# Design review: a minibinder for the P/Homo B domain of a yeast endoprotease

The target is the P/Homo B domain of the dibasic-processing endoprotease from Yarrowia lipolytica.

Target sequence: VNNQTSFHSEVKTVSQKVKYNEPLKSVITVTRDDLDKVNFKRAEHITAVLNLEASYRGHVRVLLKGPRGVVSELAALRRDDRSKDGYDNWAFMSVAHWADEGEGDWELTVENTGEQDQVELVNWQLNVFGEQKD

Starting binder, 64 residues: GEYRKMEVEGVPVEMELDRGKATATNRAEDLTEEEARRLFRLLVREIHREEPGANVILKAKLKR

This is the structural model for those sequences.
Amino acid sequence: VNNQTSFHSEVKTVSQKVKYNEPLKSVITVTRDDLDKVNFKRAEHITAVLNLEASYRGHVRVLLKGPRGVVSELAALRRDDRSKDGYDNWAFMSVAHWADEGEGDWELTVENTGEQDQVELVNWQLNVFGEQKD
Amino acid sequence: GEYRKMEVEGVPVEMELDRGKATATNRAEDLTEEEARRLFRLLVREIHREEPGANVILKAKLKR
Repeated sequence: VNNQTSFHSEVKTVSQKVKYNEPLKSVITVTRDDLDKVNFKRAEHITAVLNLEASYRGHVRVLLKGPRGVVSELAALRRDDRSKDGYDNWAFMSVAHWADEGEGDWELTVENTGEQDQVELVNWQLNVFGEQKD
Repeated sequence: GEYRKMEVEGVPVEMELDRGKATATNRAEDLTEEEARRLFRLLVREIHREEPGANVILKAKLKR
């Protein structure tokens, strides 16, 4: 019988500005112990919850690289998105990491493509949803 | 990419469709985590009917 389960990381505080064309990387590591506590077998989707400040939101690109090297582009560049609101408590959900066993490094990359922009990654949290072991 | 507006059980989303990828953004109202997950599952099901295995991303602001 397939049953669902999930792992929810602690919020990772970063509080770092993202300089023009200097990608900022932040890692949340998921351990075997973390996954064993929730009887996790493999992922069906992930949710990254971000708090990110941006003076021009569409100049910001966000990538998530899973432990097996798969990269999902959570936020693409969008020249017409001129919002100054950033991503205040936004969830980014992706199925790109389907079937990943989950253990290892999950690397968030934030890119700032606006030379005069102010961008800051405040914090983020990783949530992995999937099948429970038998 | 193709841009499309759609509703999933009354929740509006703005879609950007590219080969093998669909990105949806909800702009209407802040969602609870459970509402966002439900929306995401329904969206994945809808997109996968047309393109099985496509990468689907949903962006949504959450309620505090």

The site centres on an exposed target strand running from Asp88 to Ser94. The binder's fourth strand and the following loop pair with it through backbone hydrogen bonds, while the binder's helix rests against target His45, Met93, Val95 and Phe129. Target Glu73, Arg78 and Asp88 supply the charges.

All structures and outcomes here are computed, and none has been tested by experiment. Each round makes replacements in the best binder so far, called the incumbent.

## Round 1: Tyr3 to Asn, Lys61 to Trp

Binder Tyr3 only grazes target Arg78, while Lys61 forms a salt bridge and a hydrogen bond with target Asp88 and lies against Trp90. The variant comes out far behind in the prediction. The model cannot place it reliably. Losing the lysine's anchor is a plausible cause, though neither replacement is tested alone.

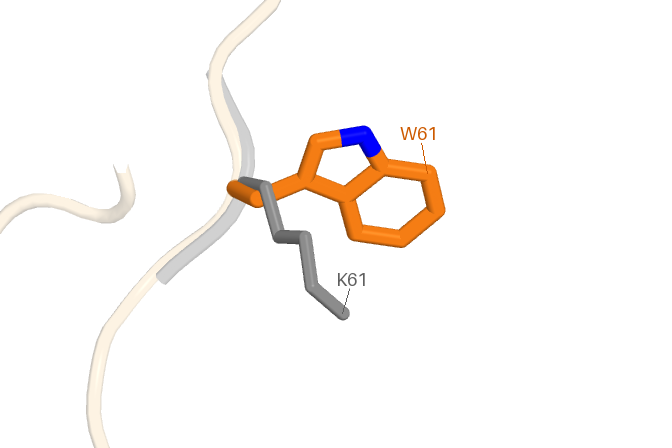
Lys61 to Trp, with the old binder laid onto the new pose, old side chain gray and new orange; target residues, elsewhere blue, are too distant to draw. Here and below, any dashes link polar atoms that lie close in one sampled model; the text counts only contacts that most of the models share.

## Round 2: Lys59 to Ile, Ala60 to Glu

Binder Lys59 rests on target Trp90 and Phe92, near the like charge of Arg78, and binder Ala60 pairs backbones with target Ala91. A weaker binder is expected. The packing and pairing both persist, but binder Thr25 leaves target Trp90 and one bond to target Asn89 disappears. Glutamate may be poorly accommodated in this largely nonpolar stretch.

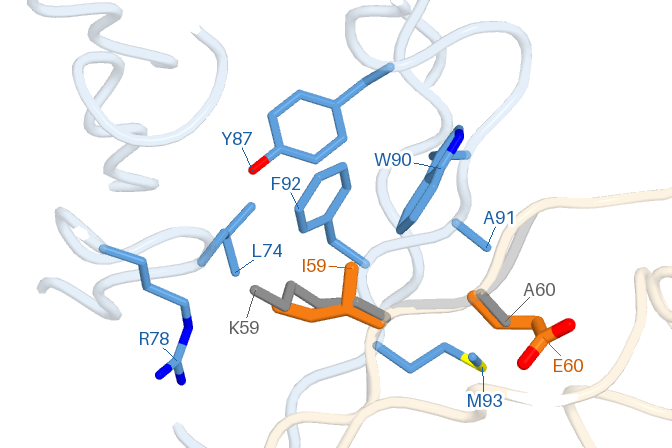
Lys59 to Ile and Ala60 to Glu, with target Arg78, Trp90, Ala91 and Phe92.

## Round 3: Asn55 to His, Leu58 to Met

Binder Asn55 hydrogen-bonds to the backbone of target Ala96, and Leu58 pairs with and leans on target Met93. By the model, this design is less likely to bind. Met58 keeps the leucine's contacts, whereas His55 touches Ala96 without the hydrogen bond, which may contribute to the setback.

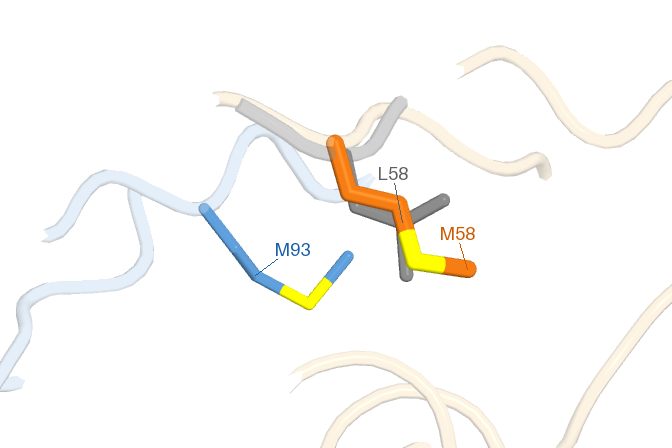
Leu58 to Met, beside target Met93.

## Round 4: Ile57 to Val, Lys59 to Gln

Binder Ile57 sits against target Ser94, and Lys59 still covers target Trp90 and Phe92 close to Arg78. The pair comes out ahead in the prediction and becomes the incumbent. Val57 now meets target Leu74. Gln59 keeps the aromatic packing and hydrogen-bonds to target Arg78 and the Leu74 backbone, while binder Thr25 also bonds to Arg78. Exchanging charge repulsion for hydrogen bonds probably helps, although the valine's share cannot be separated.

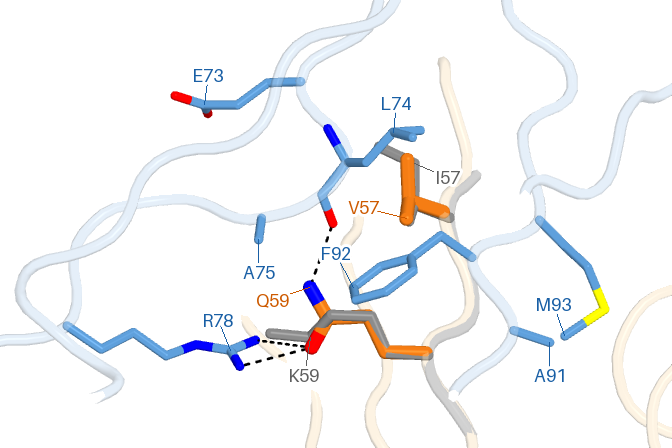
Lys59 to Gln and Ile57 to Val, with target Leu74, Arg78 and Phe92.

## Round 5: Ala24 to Phe, His48 to Arg

Neither Ala24, in the binder's third strand, nor His48, in its helix, has a steady target contact. The result is expected to be a stronger binder, and both replacements are kept. Arg48 reaches target Val95, and binder Lys21 adds a bond to the backbone of target Glu73. The long arginine may extend the helix's coverage; Phe24 stays off the target, so any effect it has is presumably indirect.

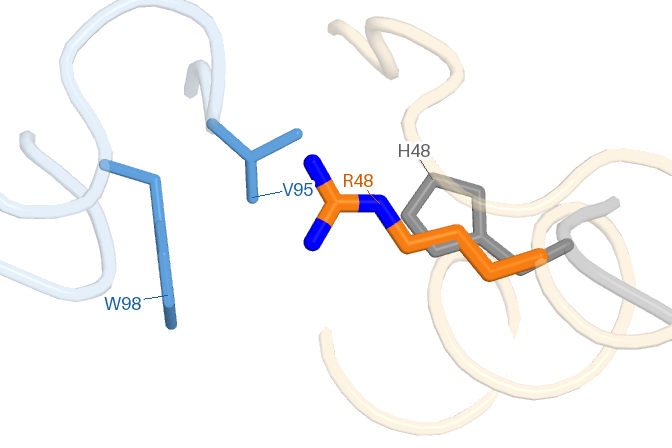
His48 to Arg, with target Val95 and Trp98.

## Round 6: Ala60 to Ser, Lys61 to Glu

Binder Ala60 pairs with target Ala91, and Lys61 holds target Asp88 while lying on Trp90. The model rates the variant far less likely to bind. Ser60 retains the pairing and Glu61 still touches Trp90, but a negative charge now faces Asp88. Turning attraction into repulsion is the likely problem, consistent with round 1, which also removes this lysine.

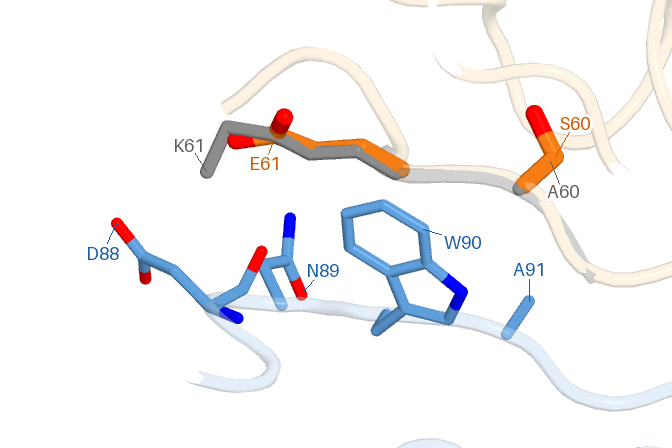
Lys61 to Glu and Ala60 to Ser, along target Asp88 through Ala91.

## Round 7: Lys21 to Asp, Gln59 to Trp

Binder Lys21 forms a salt bridge with target Glu73, and Gln59 bonds to target Leu74 and Arg78. This combination falls far behind in the prediction. Asp21 loses the target altogether. Trp59 packs broadly, but Arg78 loses its polar links to binder positions 16, 25 and 59. Either the missing lysine or the bulky ring could be responsible.

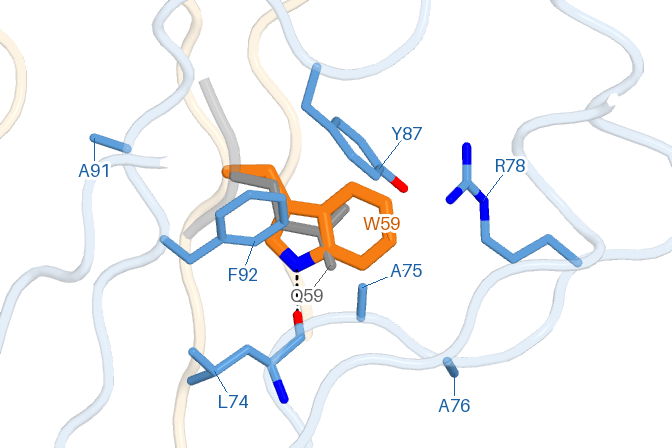
Gln59 to Trp, among target Leu74, Ala75, Arg78 and Phe92.

## Round 8: Met6 to Leu, Glu7 to Lys, Glu9 to Ala, Glu29 to Arg

These residues lie in the binder's first strand and loops, without steady target contacts. The design edges slightly ahead in the prediction and takes over as incumbent. None of the new side chains engages the target, and binder Leu62 slips off target Val49, so the contacts do not explain the small gain.

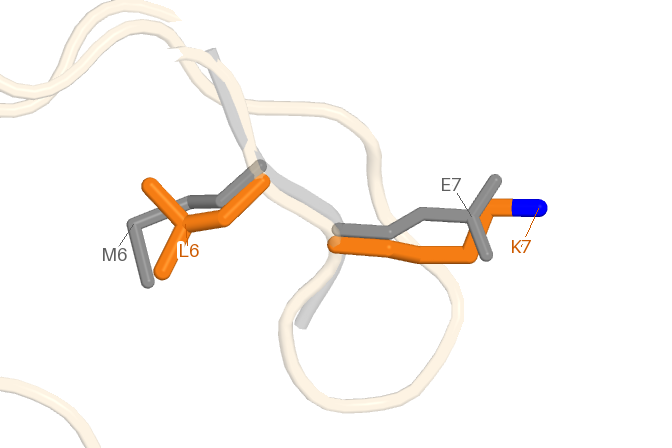
Met6 to Leu and Glu7 to Lys, with no target residue near enough to draw.

## Round 9: Asn26 to Trp, Gln59 to Trp

Binder Asn26 just brushes target Trp90, while Gln59 links target Leu74 and Arg78. A much weaker binder is expected. Trp26 finds no steady partner, and Trp59 presses on Arg78 without bonding to it. That arginine switches from binder Glu16 to Glu14, and binder Lys21 releases target Glu73. Together with round 7, this suggests that tryptophan at 59 disturbs the surrounding polar contacts.

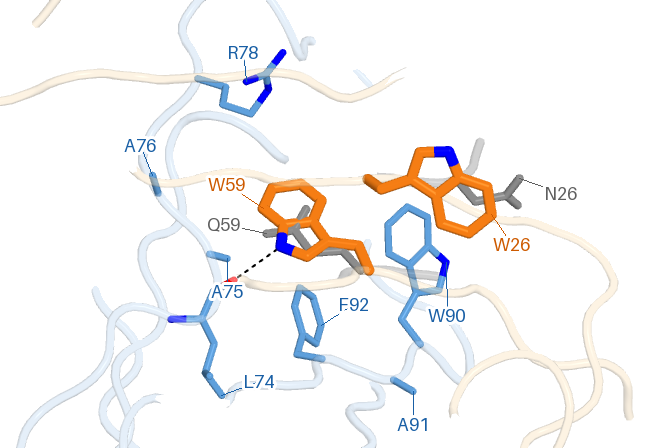
Gln59 to Trp and Asn26 to Trp, with target Leu74, Arg78, Trp90 and Phe92.

## Round 10: Arg48 to Phe, Gln59 to Met

Binder Arg48 leans on target Val95, and Gln59 combines its hydrogen bonds with packing on target Trp90 and Phe92. The prediction is about level, so the incumbent stays. Phe48 only skims target Val95 and Trp98, while Met59 fits against target Arg78, Tyr87, Trp90 and Phe92. A flexible, neutral side chain may make up in packing what it lacks in hydrogen bonds.

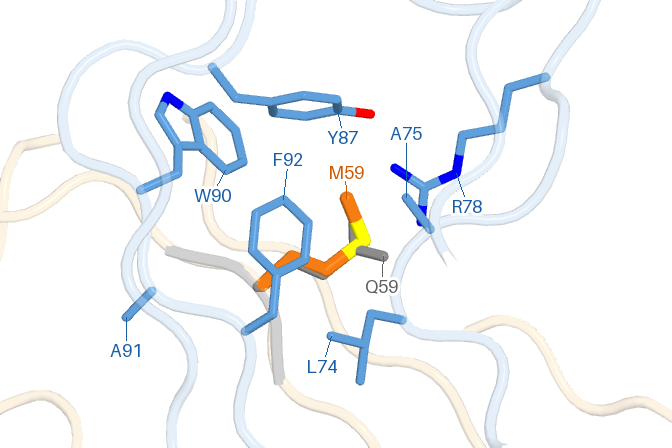
Gln59 to Met, among target Arg78, Tyr87, Trp90 and Phe92.

## Round 11: Arg41 to Ile, Val44 to Tyr

In the binder's helix, Arg41 scarcely reaches target His45 and Val44 rests on target Val95. Predicted binding hardly moves, and neither replacement is kept. Ile41 has no steady contact. Tyr44 spans target Val95 and Trp98, but binder Arg48 loses Val95, so one contact may simply offset another.

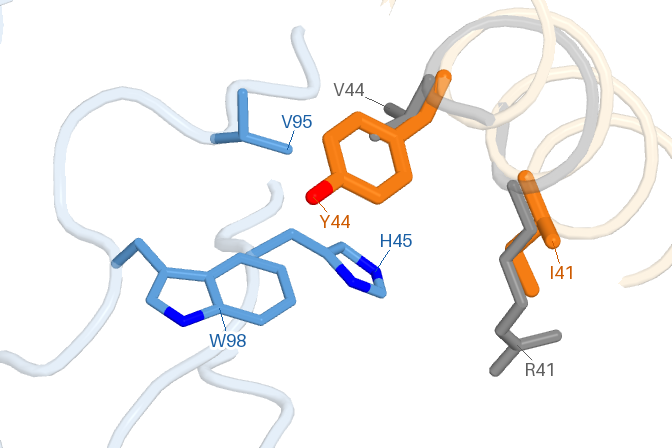
Val44 to Tyr and Arg41 to Ile, with target His45, Val95 and Trp98.

## Round 12: Glu16 to Gly, Val57 to Ile

Binder Glu16 forms a salt bridge with target Arg78, and Val57 lightly touches target Glu73, Leu74, Met93 and Ser94. The variant is about as likely to bind, by the model, and is set aside. Ile57 settles on Leu74 and Ser94. Gly16 loses the bridge, but binder Glu14 takes it up, probably cushioning the loss.

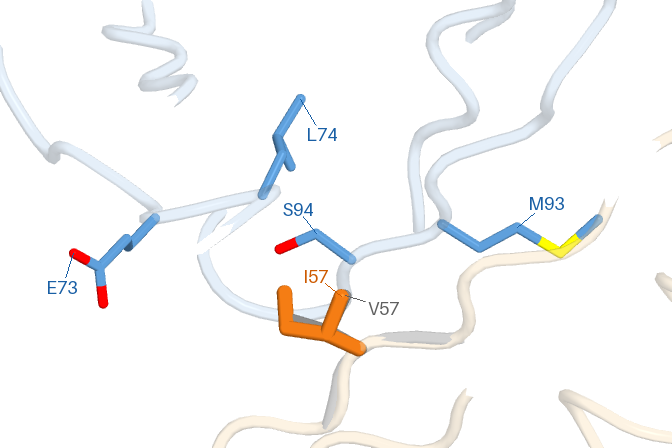
Val57 to Ile, with target Glu73, Leu74, Met93 and Ser94.

## Round 13: Arg27 to Asp, Val56 to His

Binder Arg27 forms a salt bridge with target Asp81, near target Arg57 and Arg78. Binder Val56 pairs with and nestles against target Val95. The prediction puts this design far behind. No dependable bound arrangement emerges; the charge reversal or a larger, polar residue on the pairing strand could each be the cause.

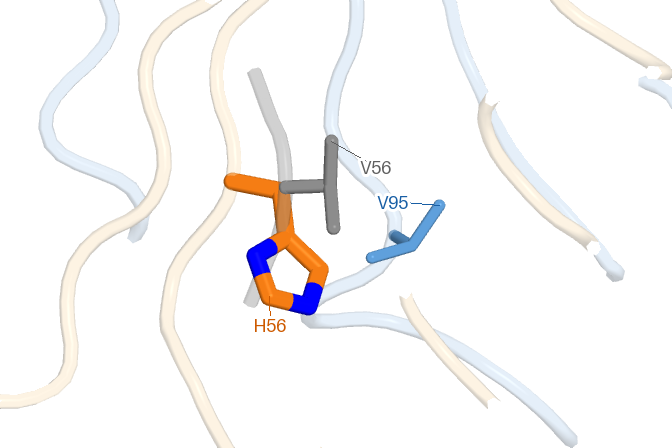
Val56 to His, beside target Val95.

## Round 14: Val56 to Leu, Val57 to His

Binder Val56 holds target Val95, while Val57 sits loosely near target Leu74 and Ser94. Binding is far less likely, by the model, which again cannot settle on a complex. Both replacements remove beta-branched residues, which favor strand geometry, so the pairing edge may be destabilized.

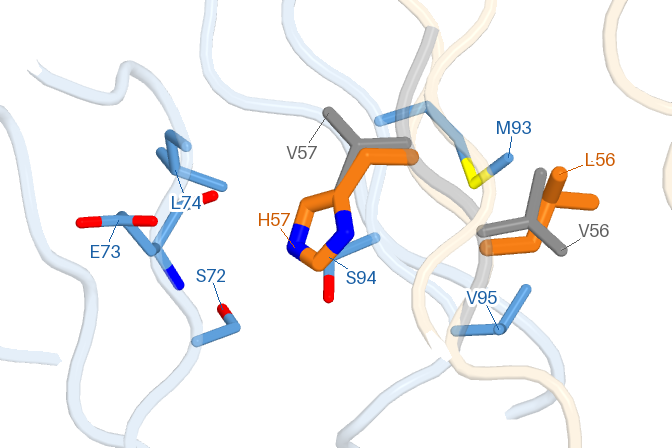
Val57 to His and Val56 to Leu, with target Leu74, Ser94 and Val95.

## Round 15: Gly1 to Ser, Lys5 to Arg, Glu34 to Ala, Arg37 to Glu

Of these binder residues, only Arg37 has a steady contact, with target Phe129. Expected binding is essentially unchanged, and the incumbent stands. Glu37 hydrogen-bonds to target His45 and Thr47 and touches Met93 and Phe129. Bonds to target Ala96 and Asn51 are lost elsewhere, perhaps cancelling the benefit.

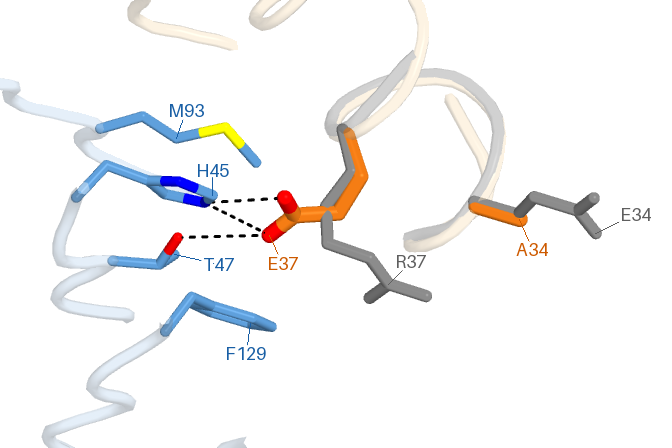
Arg37 to Glu and Glu34 to Ala, with target His45, Thr47, Met93 and Phe129.

## Round 16: Phe40 to His, Arg48 to Lys

Binder Phe40 covers target His45, Met93, Ser94 and Val95, and binder Arg48 also meets Val95. The pair roughly ties in the prediction and is not adopted. His40 keeps all those partners except Val95, which Lys48 only grazes. The hydrogen bond to Val95 passes from binder Val56 to Asn55. A smaller ring seems able to do much of the phenylalanine's job.

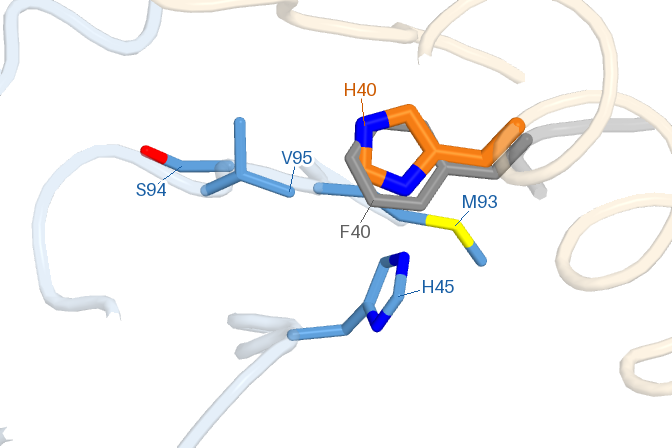
Phe40 to His, with target His45, Met93, Ser94 and Val95.

## Round 17: Phe40 to Met, Leu62 to Trp

Binder Phe40 occupies the patch around target His45 and Met93, while Leu62 bonds through its backbone to target Asn89 and touches Ala91. The variant is expected to be a far weaker binder. Met40 loses His45; Trp62 adds packing on target Val49, Asn89 and Met93, but binder Thr25 leaves target Arg78 and Trp90. The large ring may shift the binder's seating, though its effect is not isolated.

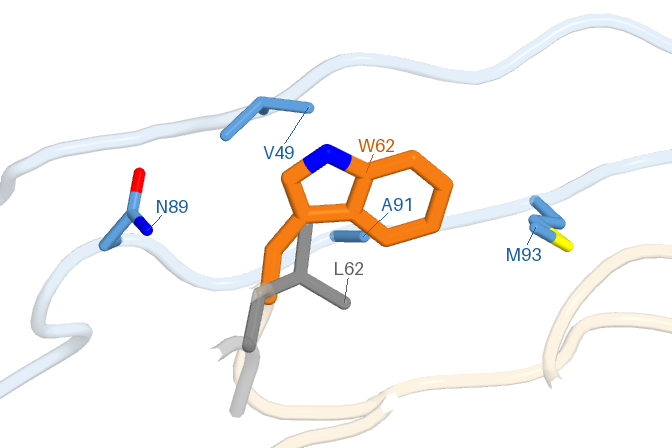
Leu62 to Trp, among target Val49, Asn89, Ala91 and Met93.

## Round 18: Glu16 to Ile, Leu17 to Trp

In the binder's second strand, Glu16 pairs its charge with target Arg78, and Leu17 has no steady contact. The prediction shows little difference, leaving the incumbent in place. Ile16 lies against Arg78 and Trp17 stays off the target. As in round 12, binder Glu14 supplies the salt bridge, which probably compensates.

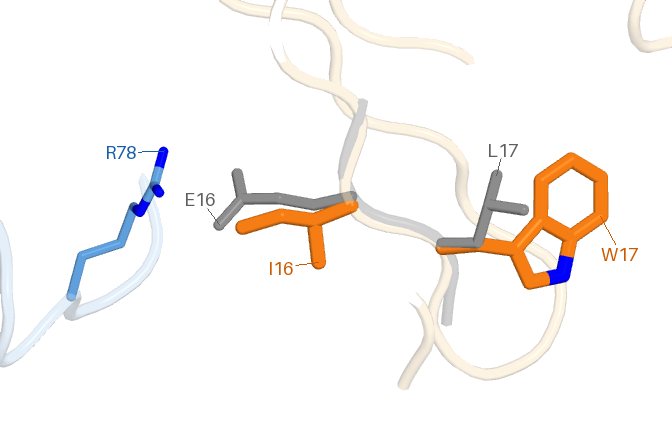
Glu16 to Ile and Leu17 to Trp, with target Arg78.

## The final design and what the target wants

The best design is the incumbent from round 8, far ahead of the start in the prediction and with a confidently modelled interface. It carries Val57 and Gln59, Phe24 and Arg48, and Leu6, Lys7, Ala9 and Arg29.

Final sequence: GEYRKLKVAGVPVEMELDRGKATFTNRARDLTEEEARRLFRLLVREIRREEPGANVVLQAKLKR

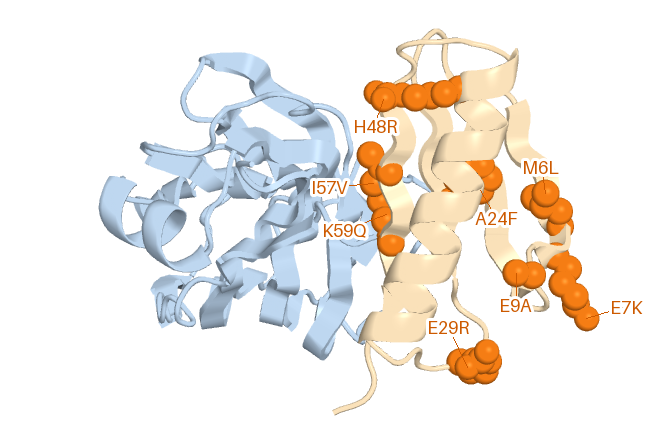
The final complex, target pale blue and binder pale orange, with side chains that differ from the start as orange spheres.

The predictions favor an intact pairing edge, with binder positions 56, 58, 60 and 62 bonded to the backbones of target Val95, Met93, Ala91 and Asn89. Along it they prefer valine at 56, valine or isoleucine at 57, leucine at 58 and 62, and alanine at 60. Position 59 suits a flexible, neutral residue, glutamine or methionine, between target Arg78, Trp90 and Phe92. On the binder's helix, a ring at 40 covers target Met93, with positions 44 and 48 reaching target Val95.

They also favor complementary charges: binder Lys61 at target Asp88, Lys21 at target Glu73, and a glutamate at 14 or 16 for target Arg78. Because replacements always come in groups, these individual preferences are inferences. On that evidence, avoid removing either lysine, placing tryptophan at 59 or 62, or giving up beta-branching at 56 and 57.